Researcher: This site on pyruvate formate lyase activating enzyme from Desulfotruncus arcticus sets a largely nonpolar helix beside a strand carrying acidic residues, so a binder faces oily side chains, backbone hydrogen bonding and charge together.

The target sequence is: MLAQPVFSEALLDVAKQNGLDVALDTSGFGDGDLLQRLARKADHILYDLKAMQDEAHQAYTGVSNRLILSNLRQLAAAGLQRKVIIRLPLISGVNDGDGNISAVGQLMREFSLTAATLLPYHGLGLSKSRGIGREQEIFAPPSSERLEQIAQLLHGYGVTVRVRE

The starting minibinder, of 84 residues, is: GTLTIDPLPDGDGLRFRYRDDDDDDDKELVARIRFGDDDNPEVEARSDDDDFEFSFNFDDGSLSLSLRNGDIPILKLNFAAFFR

Co-folded model of the target and the binder:
């Protein structure tokens, strides 16, 4: 890893010095100490949770969710939970089932996370590689009715839900 | 305005997006900075609004970055010691 951490911290410092609102958009996969340092400087942390079951997460994204969940726990333990907005990129039939959503809700309640955004995903599929094999599938977002059901389920865990796009 | 920062997938760079949250609510500047192993970072910037002016200069280990909205400075960063 090159000097990206030093540049990132300097950029956040200058952005805050200039009165900007700062959001970190992250999957949470990476160095937890760096993430926490950046999170202290930012105003919001947009944190993606793609699947709560690790096997499903690896199948969907190509990486384990264990580090992602550990980093999120550490953010909450450091008292930064009020900056966190959980983002759920939802694909019909993949991660929009009650089992996954209830696991998200339970985790959010445990970590005192109260804000979530549902992102209905419609795209050309999962990309697990940067090298380019264009292994794409077409995925559909959950229906509007399903999104309302998901929002109501999460409301039961004390989570305020927005739907975007 | 809001500055959103996320790492690029290969870990060698950043994407950042700036939105002015006033009444011009669909205007966005997106910039990507990739640091690589060579001496010259790759920089790519795009804007939906001609009023956004983004400049980036990397020279002799020093980096300067500037974003303006018309005559209004949004962000200016000068970083004189660039890592190796």
């Amino acid at each position: 890893m090159l000097a990206q951490p030093v540049f990132s911290e300097a950029l956040l410092d200058v952005a805050k010095q200039n009165g900007l609102d700062v959001a970190l958009d992250t999957s949470g996969f990476g160095d937890g100490d760096l993430l926490q340092r950046l999170a202290r400087k930012a105003d919001h942390i947009l944190y993606d949770l793609k699947a709560m079951q690790d096997e499903a997460h690896q199948a969907y994204t190509g990486v384990s969710n264990r580090l992602i969940l550990s980093n999120l726990r550490q953010l909450a333990a450091a008292g930064l939970q009020r900056k966190v907005i959980i983002r759920l990129p939802l694909i019909s039939g993949v991660n929009d089932g009650d089992g996954n959503i209830s696991a998200v809700g339970q985790l959010m309640r445990e970590f005192s996370l109260t804000a979530a955004t549902l992102l209905p995903y419609h795209g050309l599929g999962l990309s697990k590689s940067r090298g380019i094999g264009r292994e794409q599938e077409i995925f559909a977002p959950p229906s509007s009715e399903r999104l309302e059901q998901i929002a109501q389920l999460l409301h039961g865990y004390g989570v305020t839900v927005r739907v975007r796009e | 305005g809001t500055l959103t920062i996320d790492p690029l997938p290969d870990g060698d760079g950043l994407r950042f997006r700036y939105r002015d949250d006033d009444d011009d609510d669909d205007k966005e500047l997106v910039a990507r900075i990739r640091f690589g192993d060579d001496d010259n970072p790759e920089v790519e910037a795009r804007s939906d609004d001609d009023d956004f002016e983004f400049s980036f200069n990397f020279d002799d280990g020093s980096l300067s970055l500037s974003l303006r909205n018309g005559d209004i400075p949004i962000l200016k960063l000068n970083f004189a010691a660039f890592f190796r």

How do they meet?

Modeller: Every structure and outcome here is a prediction, with no measurement behind it. The binder's first strand pairs with the target's strand through backbone hydrogen bonds to target Asp21, Ala23 and Asp25. Side chains from several binder strands cover the target helix around Phe7, Leu11 and Val14. Each trial alters the running best, initially this design.

Researcher: Binder Thr4, in the first strand, rests against target Ala23. If we swap in p.Thr4Ser, does the binder hold on any differently?

Modeller: Yes, it is predicted to lose some hold, so threonine stays. The variant has no reliable bound arrangement. Serine lacks threonine's methyl group and favors strands less, which may loosen the pairing.

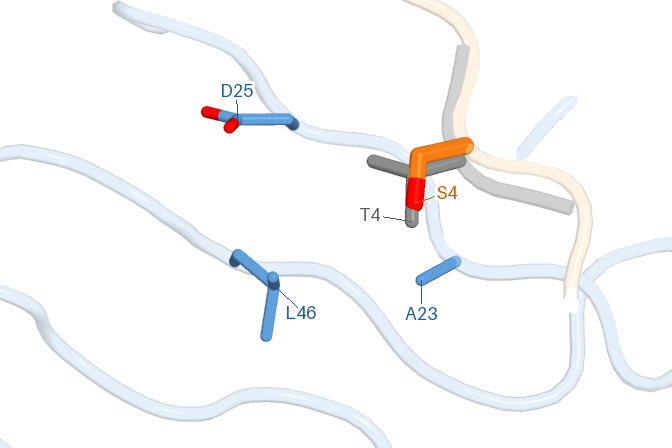
The p.Thr4Ser swap beside target Ala23, Asp25 and Leu46, with the old side chain gray, the new one orange and target residues blue. Here and below, any dashes link polar atoms that lie close in one sampled model; the text counts only contacts that most of the models share.

Researcher: Binder Leu14, in the second strand, touches target Gln4, Phe7 and Ser8. Would you estimate that p.Leu14Gln strengthens, weakens or preserves binding?

Modeller: Weakens, by this estimate, and leucine is kept. The variant cannot be placed with confidence. A polar amide is probably a poor replacement for hydrocarbon beside the ring of target Phe7.

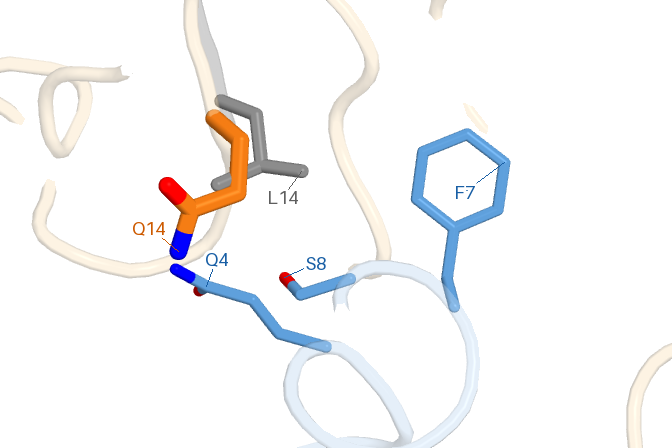
The p.Leu14Gln variant laid onto the earlier pose, with target Gln4, Phe7 and Ser8.

Researcher: Binder Asp6, in the first strand, lies against target Asp25, which is also negative. True or false: p.Asp6Arg makes a weaker binder.

Modeller: False, predicted binding becomes far stronger, and this is now the running best. Arg6 forms a salt bridge with target Asp25, while binder Arg17 loses its own bridge to that residue. Turning repulsion into attraction apparently outweighs both that loss and the nearby positive charge of target Arg87.

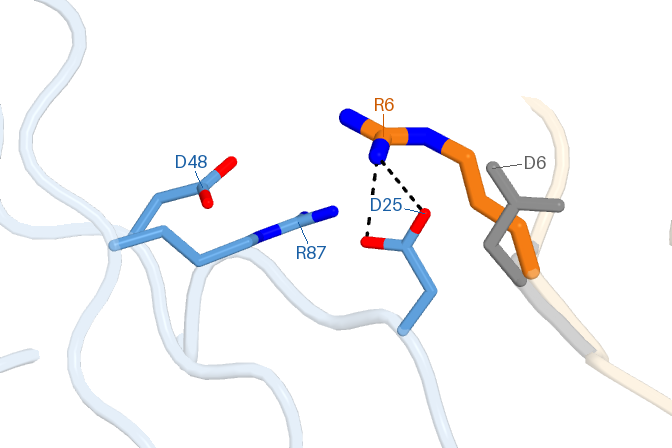
The p.Asp6Arg swap with target Asp25, Asp48 and Arg87.

Researcher: Binder Ile74, in the seventh strand, contacts target Leu20. Assume p.Ile74Phe is introduced. Is binding predicted to drop?

Modeller: Yes, it is predicted to drop sharply, so isoleucine remains. No dependable complex emerges. The larger, flat ring may not fit where the branched chain meets target Leu20.

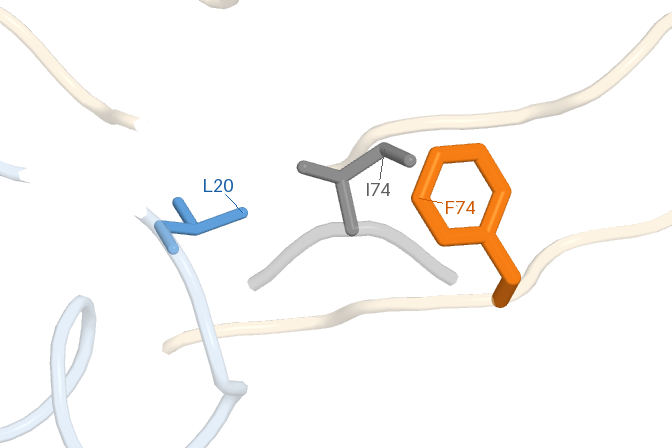
The p.Ile74Phe variant laid onto the earlier pose, beside target Leu20.

Researcher: Binder Asp23 is in a loop without steady target contact, while Leu77, in the seventh strand, touches target Phe7, Ala10, Leu11 and Val14. Is binding lower or higher after p.Asp23Arg + p.Leu77Ile?

Modeller: Lower, in the prediction, and neither swap is kept. Arg23 finds no steady partner either. Ile77 retains target Ala10 and Val14 but loses Phe7 and Leu11, and binder Tyr18 comes off target Leu20. Poorer coverage of the helix is a plausible cause, though the swaps cannot be judged separately.

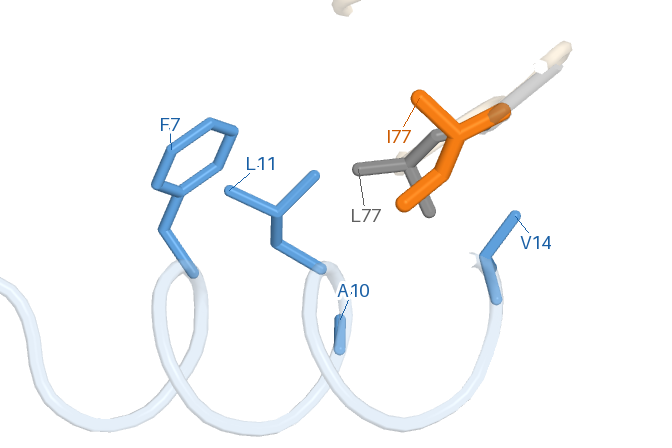
The p.Leu77Ile swap with target Phe7, Ala10, Leu11 and Val14.

Researcher: Binder Pro7, in the first strand, only grazes target Asp25. Does p.Pro7Asp change the binder's hold?

Modeller: Yes, it is predicted to hold on better, and Asp7 joins Arg6 in the running best. Asp7 hydrogen bonds to the backbone of target Met1, Leu2 and Ala3, and nestles against Met1 and Ala3. A carboxylate accepts hydrogen bonds from backbone NH groups, so it probably anchors this terminal loop.

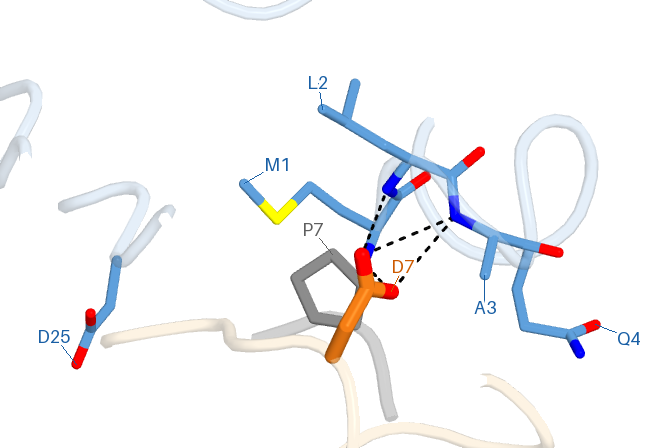
The p.Pro7Asp swap with target Met1, Leu2, Ala3, Gln4 and Asp25.

Researcher: Binder Thr4 touches target Ala23, and binder Glu53, in the fifth strand, has no lasting target contact. What is your estimate for p.Thr4Ile + p.Glu53Val: stronger, weaker or preserved binding?

Modeller: Weaker, as computed, so the running best stands. Ile4 still meets target Ala23, and Val53 stays unengaged. Binder Arg6 gains a salt bridge to target Asp48 and packing shifts, with binder Leu3, Leu14 and Tyr18 losing target Leu11, Ser8 and Leu20 respectively. Those losses may outweigh the gains, but neither swap alone can be blamed.

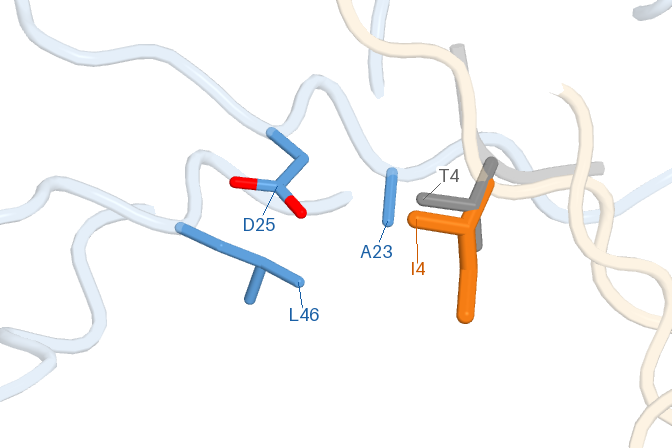
The p.Thr4Ile swap with target Ala23, Asp25 and Leu46.

Researcher: Binder Phe16, in the second strand, just brushes target Leu11. True or false: p.Phe16Arg weakens binding.

Modeller: True, predicted binding becomes much weaker, and the swap is dropped. There is no trustworthy placement for the variant. So light a contact hardly explains this; perhaps a charge disrupts the binder's nonpolar face or its fold.

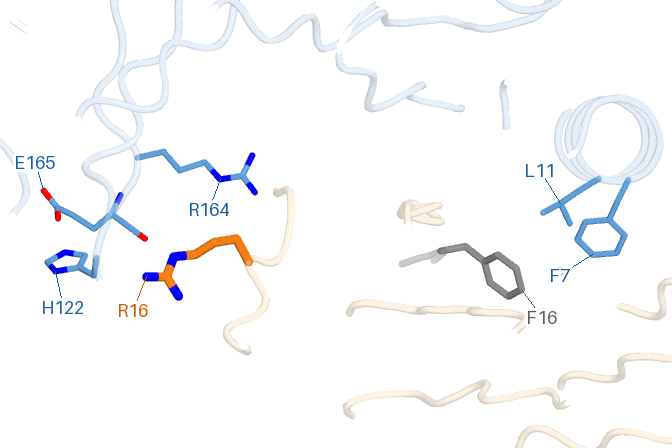
The p.Phe16Arg variant laid onto the earlier pose, with target residues including Phe7 and Leu11.

Researcher: Binder Thr2, in the first strand, leans on target Asp21. With p.Thr2Val, is binding predicted to drop?

Modeller: No, it is predicted to stay level, and the running best keeps threonine. Val2 makes the same contact, suggesting that the hydroxyl contributes little.

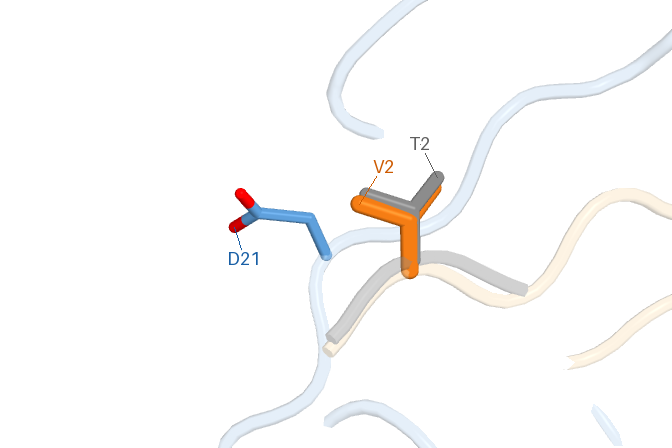
The p.Thr2Val swap beside target Asp21.

Researcher: At that same contact with target Asp21, is binding lower or higher after p.Thr2Asn?

Modeller: Neither; predicted binding is essentially the same, and threonine again stays. Asn2 touches target Asp21, although binder Leu3 and Thr4 lose their packing against target Leu11 and Ala23. The position seems to tolerate modest side chains, polar or not.

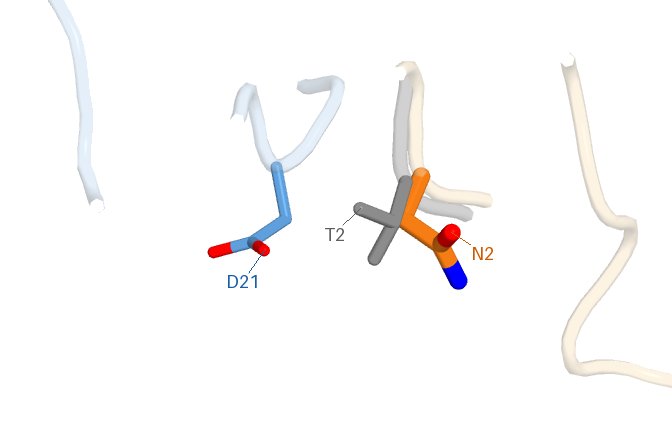
The p.Thr2Asn swap beside target Asp21.

Researcher: Binder Arg6 lies against target Asp25, and binder Phe35, in a loop, against target Gln4 and Phe7. If we swap in p.Arg6Val + p.Phe35Met, does the hold change?

Modeller: Yes, the predicted hold is far poorer, and both are discarded. Val6 still touches target Asp25 but offers no opposite charge. Met35 has no steady target contact, and binder Ile33 also leaves target Phe7. Lost attraction, lost aromatic packing or both could be responsible.

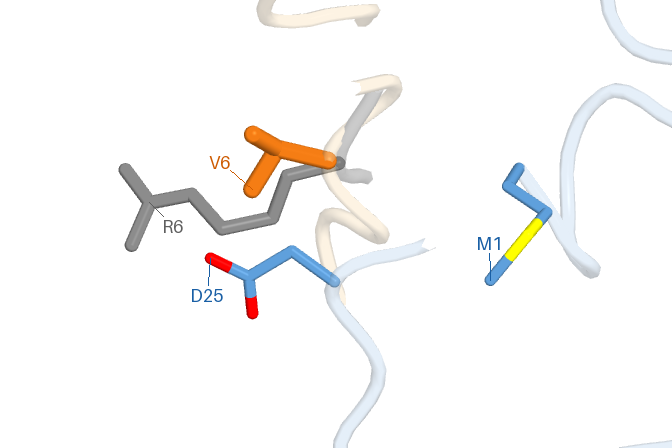
The p.Arg6Val swap with target Met1 and Asp25.

Researcher: Returning to binder Thr4, against target Ala23, do you expect p.Thr4Tyr to strengthen, weaken or preserve binding?

Modeller: Weaken, by this estimate, so it is not carried forward. Tyr4 reaches target Leu46 as well as Ala23, and binder Arg6 bridges to target Asp48, but binder Leu14 and Tyr18 lose target Ser8 and Leu20. With the serine and isoleucine variants also faring worse, threonine's combination of small size, branching and hydroxyl may suit this spot.

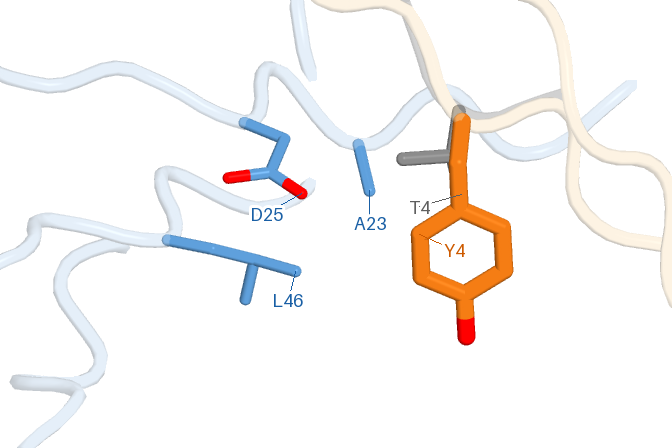
The p.Thr4Tyr swap with target Ala23, Asp25 and Leu46.

Researcher: Binder Leu3 and Ile5 both touch target Leu11, and their backbones pair with the target strand. True or false: p.Leu3His + p.Ile5Glu makes a weaker binder.

Modeller: True, far weaker in the prediction, and neither is retained. The bound arrangement becomes uncertain. Burying polar or charged groups against target Leu11 is probably costly and could unsettle the strand pairing, though each swap's share is unknown.

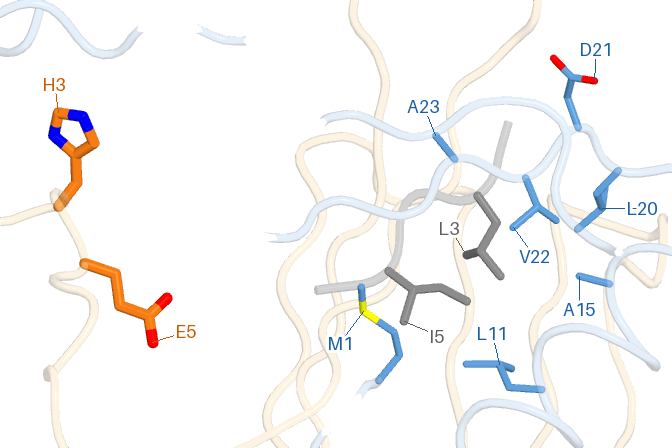
The p.Leu3His + p.Ile5Glu variant laid onto the earlier pose, with target residues including Leu11, Asp21 and Ala23.

Researcher: Binder Ile5 contacts target Leu11, and binder Asp7 bonds to the backbone of target Met1 through Ala3. Assume p.Ile5Trp + p.Asp7Leu. Is binding predicted to drop?

Modeller: Yes, it is predicted to fall steeply, leaving the running best unchanged. Trp5 keeps the backbone pairing but trades target Leu11 for Ser8, Leu12, Leu24 and Leu38. Leu7 only skims the target and cannot make aspartate's side-chain hydrogen bonds. The lost anchor, tryptophan's bulk or both may account for it.

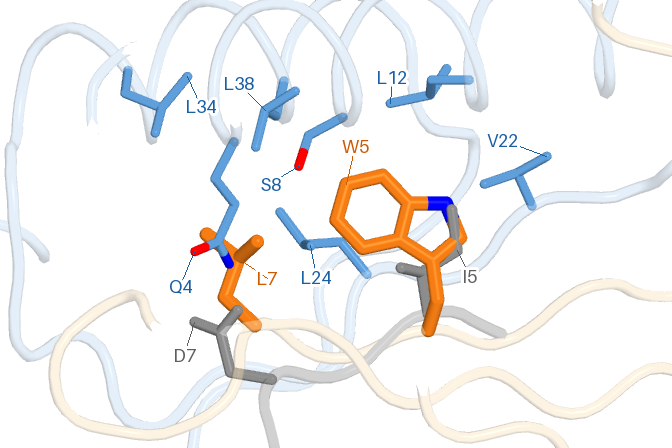
The p.Ile5Trp + p.Asp7Leu swaps with target residues including Ser8, Leu12, Leu24 and Leu38.

Researcher: Binder Leu75, in the seventh strand, touches target Val14 and Ala15, while binder Phe82, in a loop, touches target Phe7. Is binding lower or higher after p.Leu75Phe + p.Phe82Asn?

Modeller: Higher, as modelled, and both enter the running best. Phe75 lies along target Leu11, Val14 and Asn18. Asn82 makes no steady contact, but binder Leu65 now meets target Phe7. The ring's longer reach along the helix may help, although neither swap is tested alone.

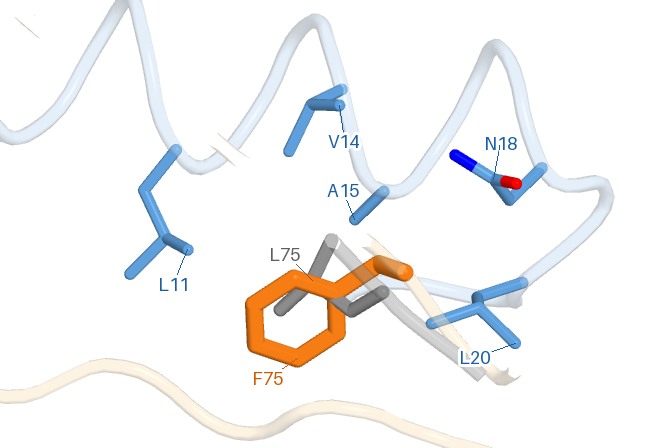
The p.Leu75Phe swap with target Leu11, Val14, Ala15, Asn18 and Leu20.

Researcher: Binder Pro41 sits in a loop with no consistent target contact. Does p.Pro41Val change the hold?

Modeller: Not really; it is predicted to be about the same, so proline stays. Val41 does not engage the target either, which probably explains the result.

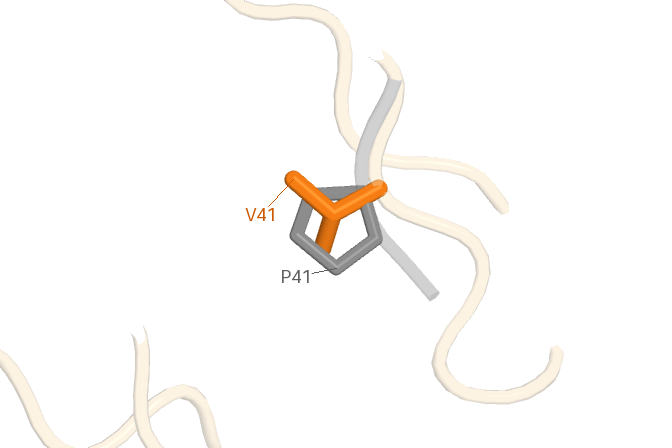
The p.Pro41Val swap, with no target residue near enough to draw.

Researcher: Which design is best overall?

Modeller: The one carrying p.Asp6Arg + p.Pro7Asp + p.Leu75Phe + p.Phe82Asn. It is predicted to bind far better than the start, with a confidently modelled interface.

Its sequence is: GTLTIRDLPDGDGLRFRYRDDDDDDDKELVARIRFGDDDNPEVEARSDDDDFEFSFNFDDGSLSLSLRNGDIPIFKLNFAANFR

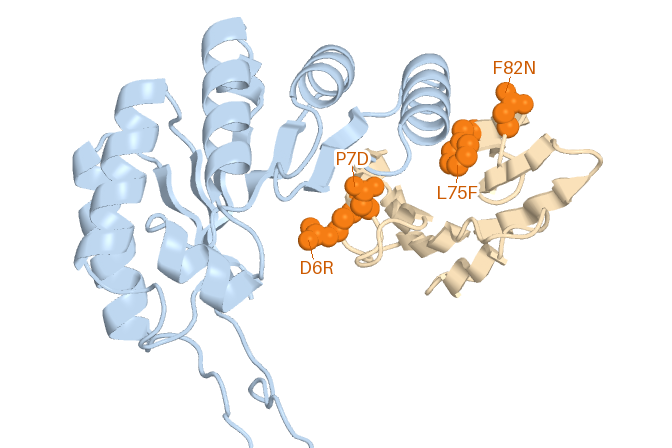
The whole final complex, target pale blue and binder pale orange, with side chains that differ from the start as orange spheres.

Researcher: What does this target want from a binder?

Modeller: The predictions favor a first strand paired with target Asp21 through Asp25, with nonpolar binder Leu3 and Ile5 facing target Leu11 and threonine at position 4. They favor arginine at binder position 6, opposite target Asp25, and aspartate at 7 to accept hydrogen bonds from the target's first residues.

Over the target helix and neighboring Leu20, they favor a hydrophobic binder face including Leu14, Phe16, Phe35, Ile74, Phe75 and Leu77. The evidence for positions 3, 5, 35, 75 and 77 comes from paired swaps, while positions 2 and 41 tolerate the changes tried.

They argue against a negative side chain at binder position 6, polar or charged groups in the hydrophobic face, and bulk added without regard to fit: phenylalanine is part of an improvement at binder position 75, yet sharply lowers predicted binding next door at 74.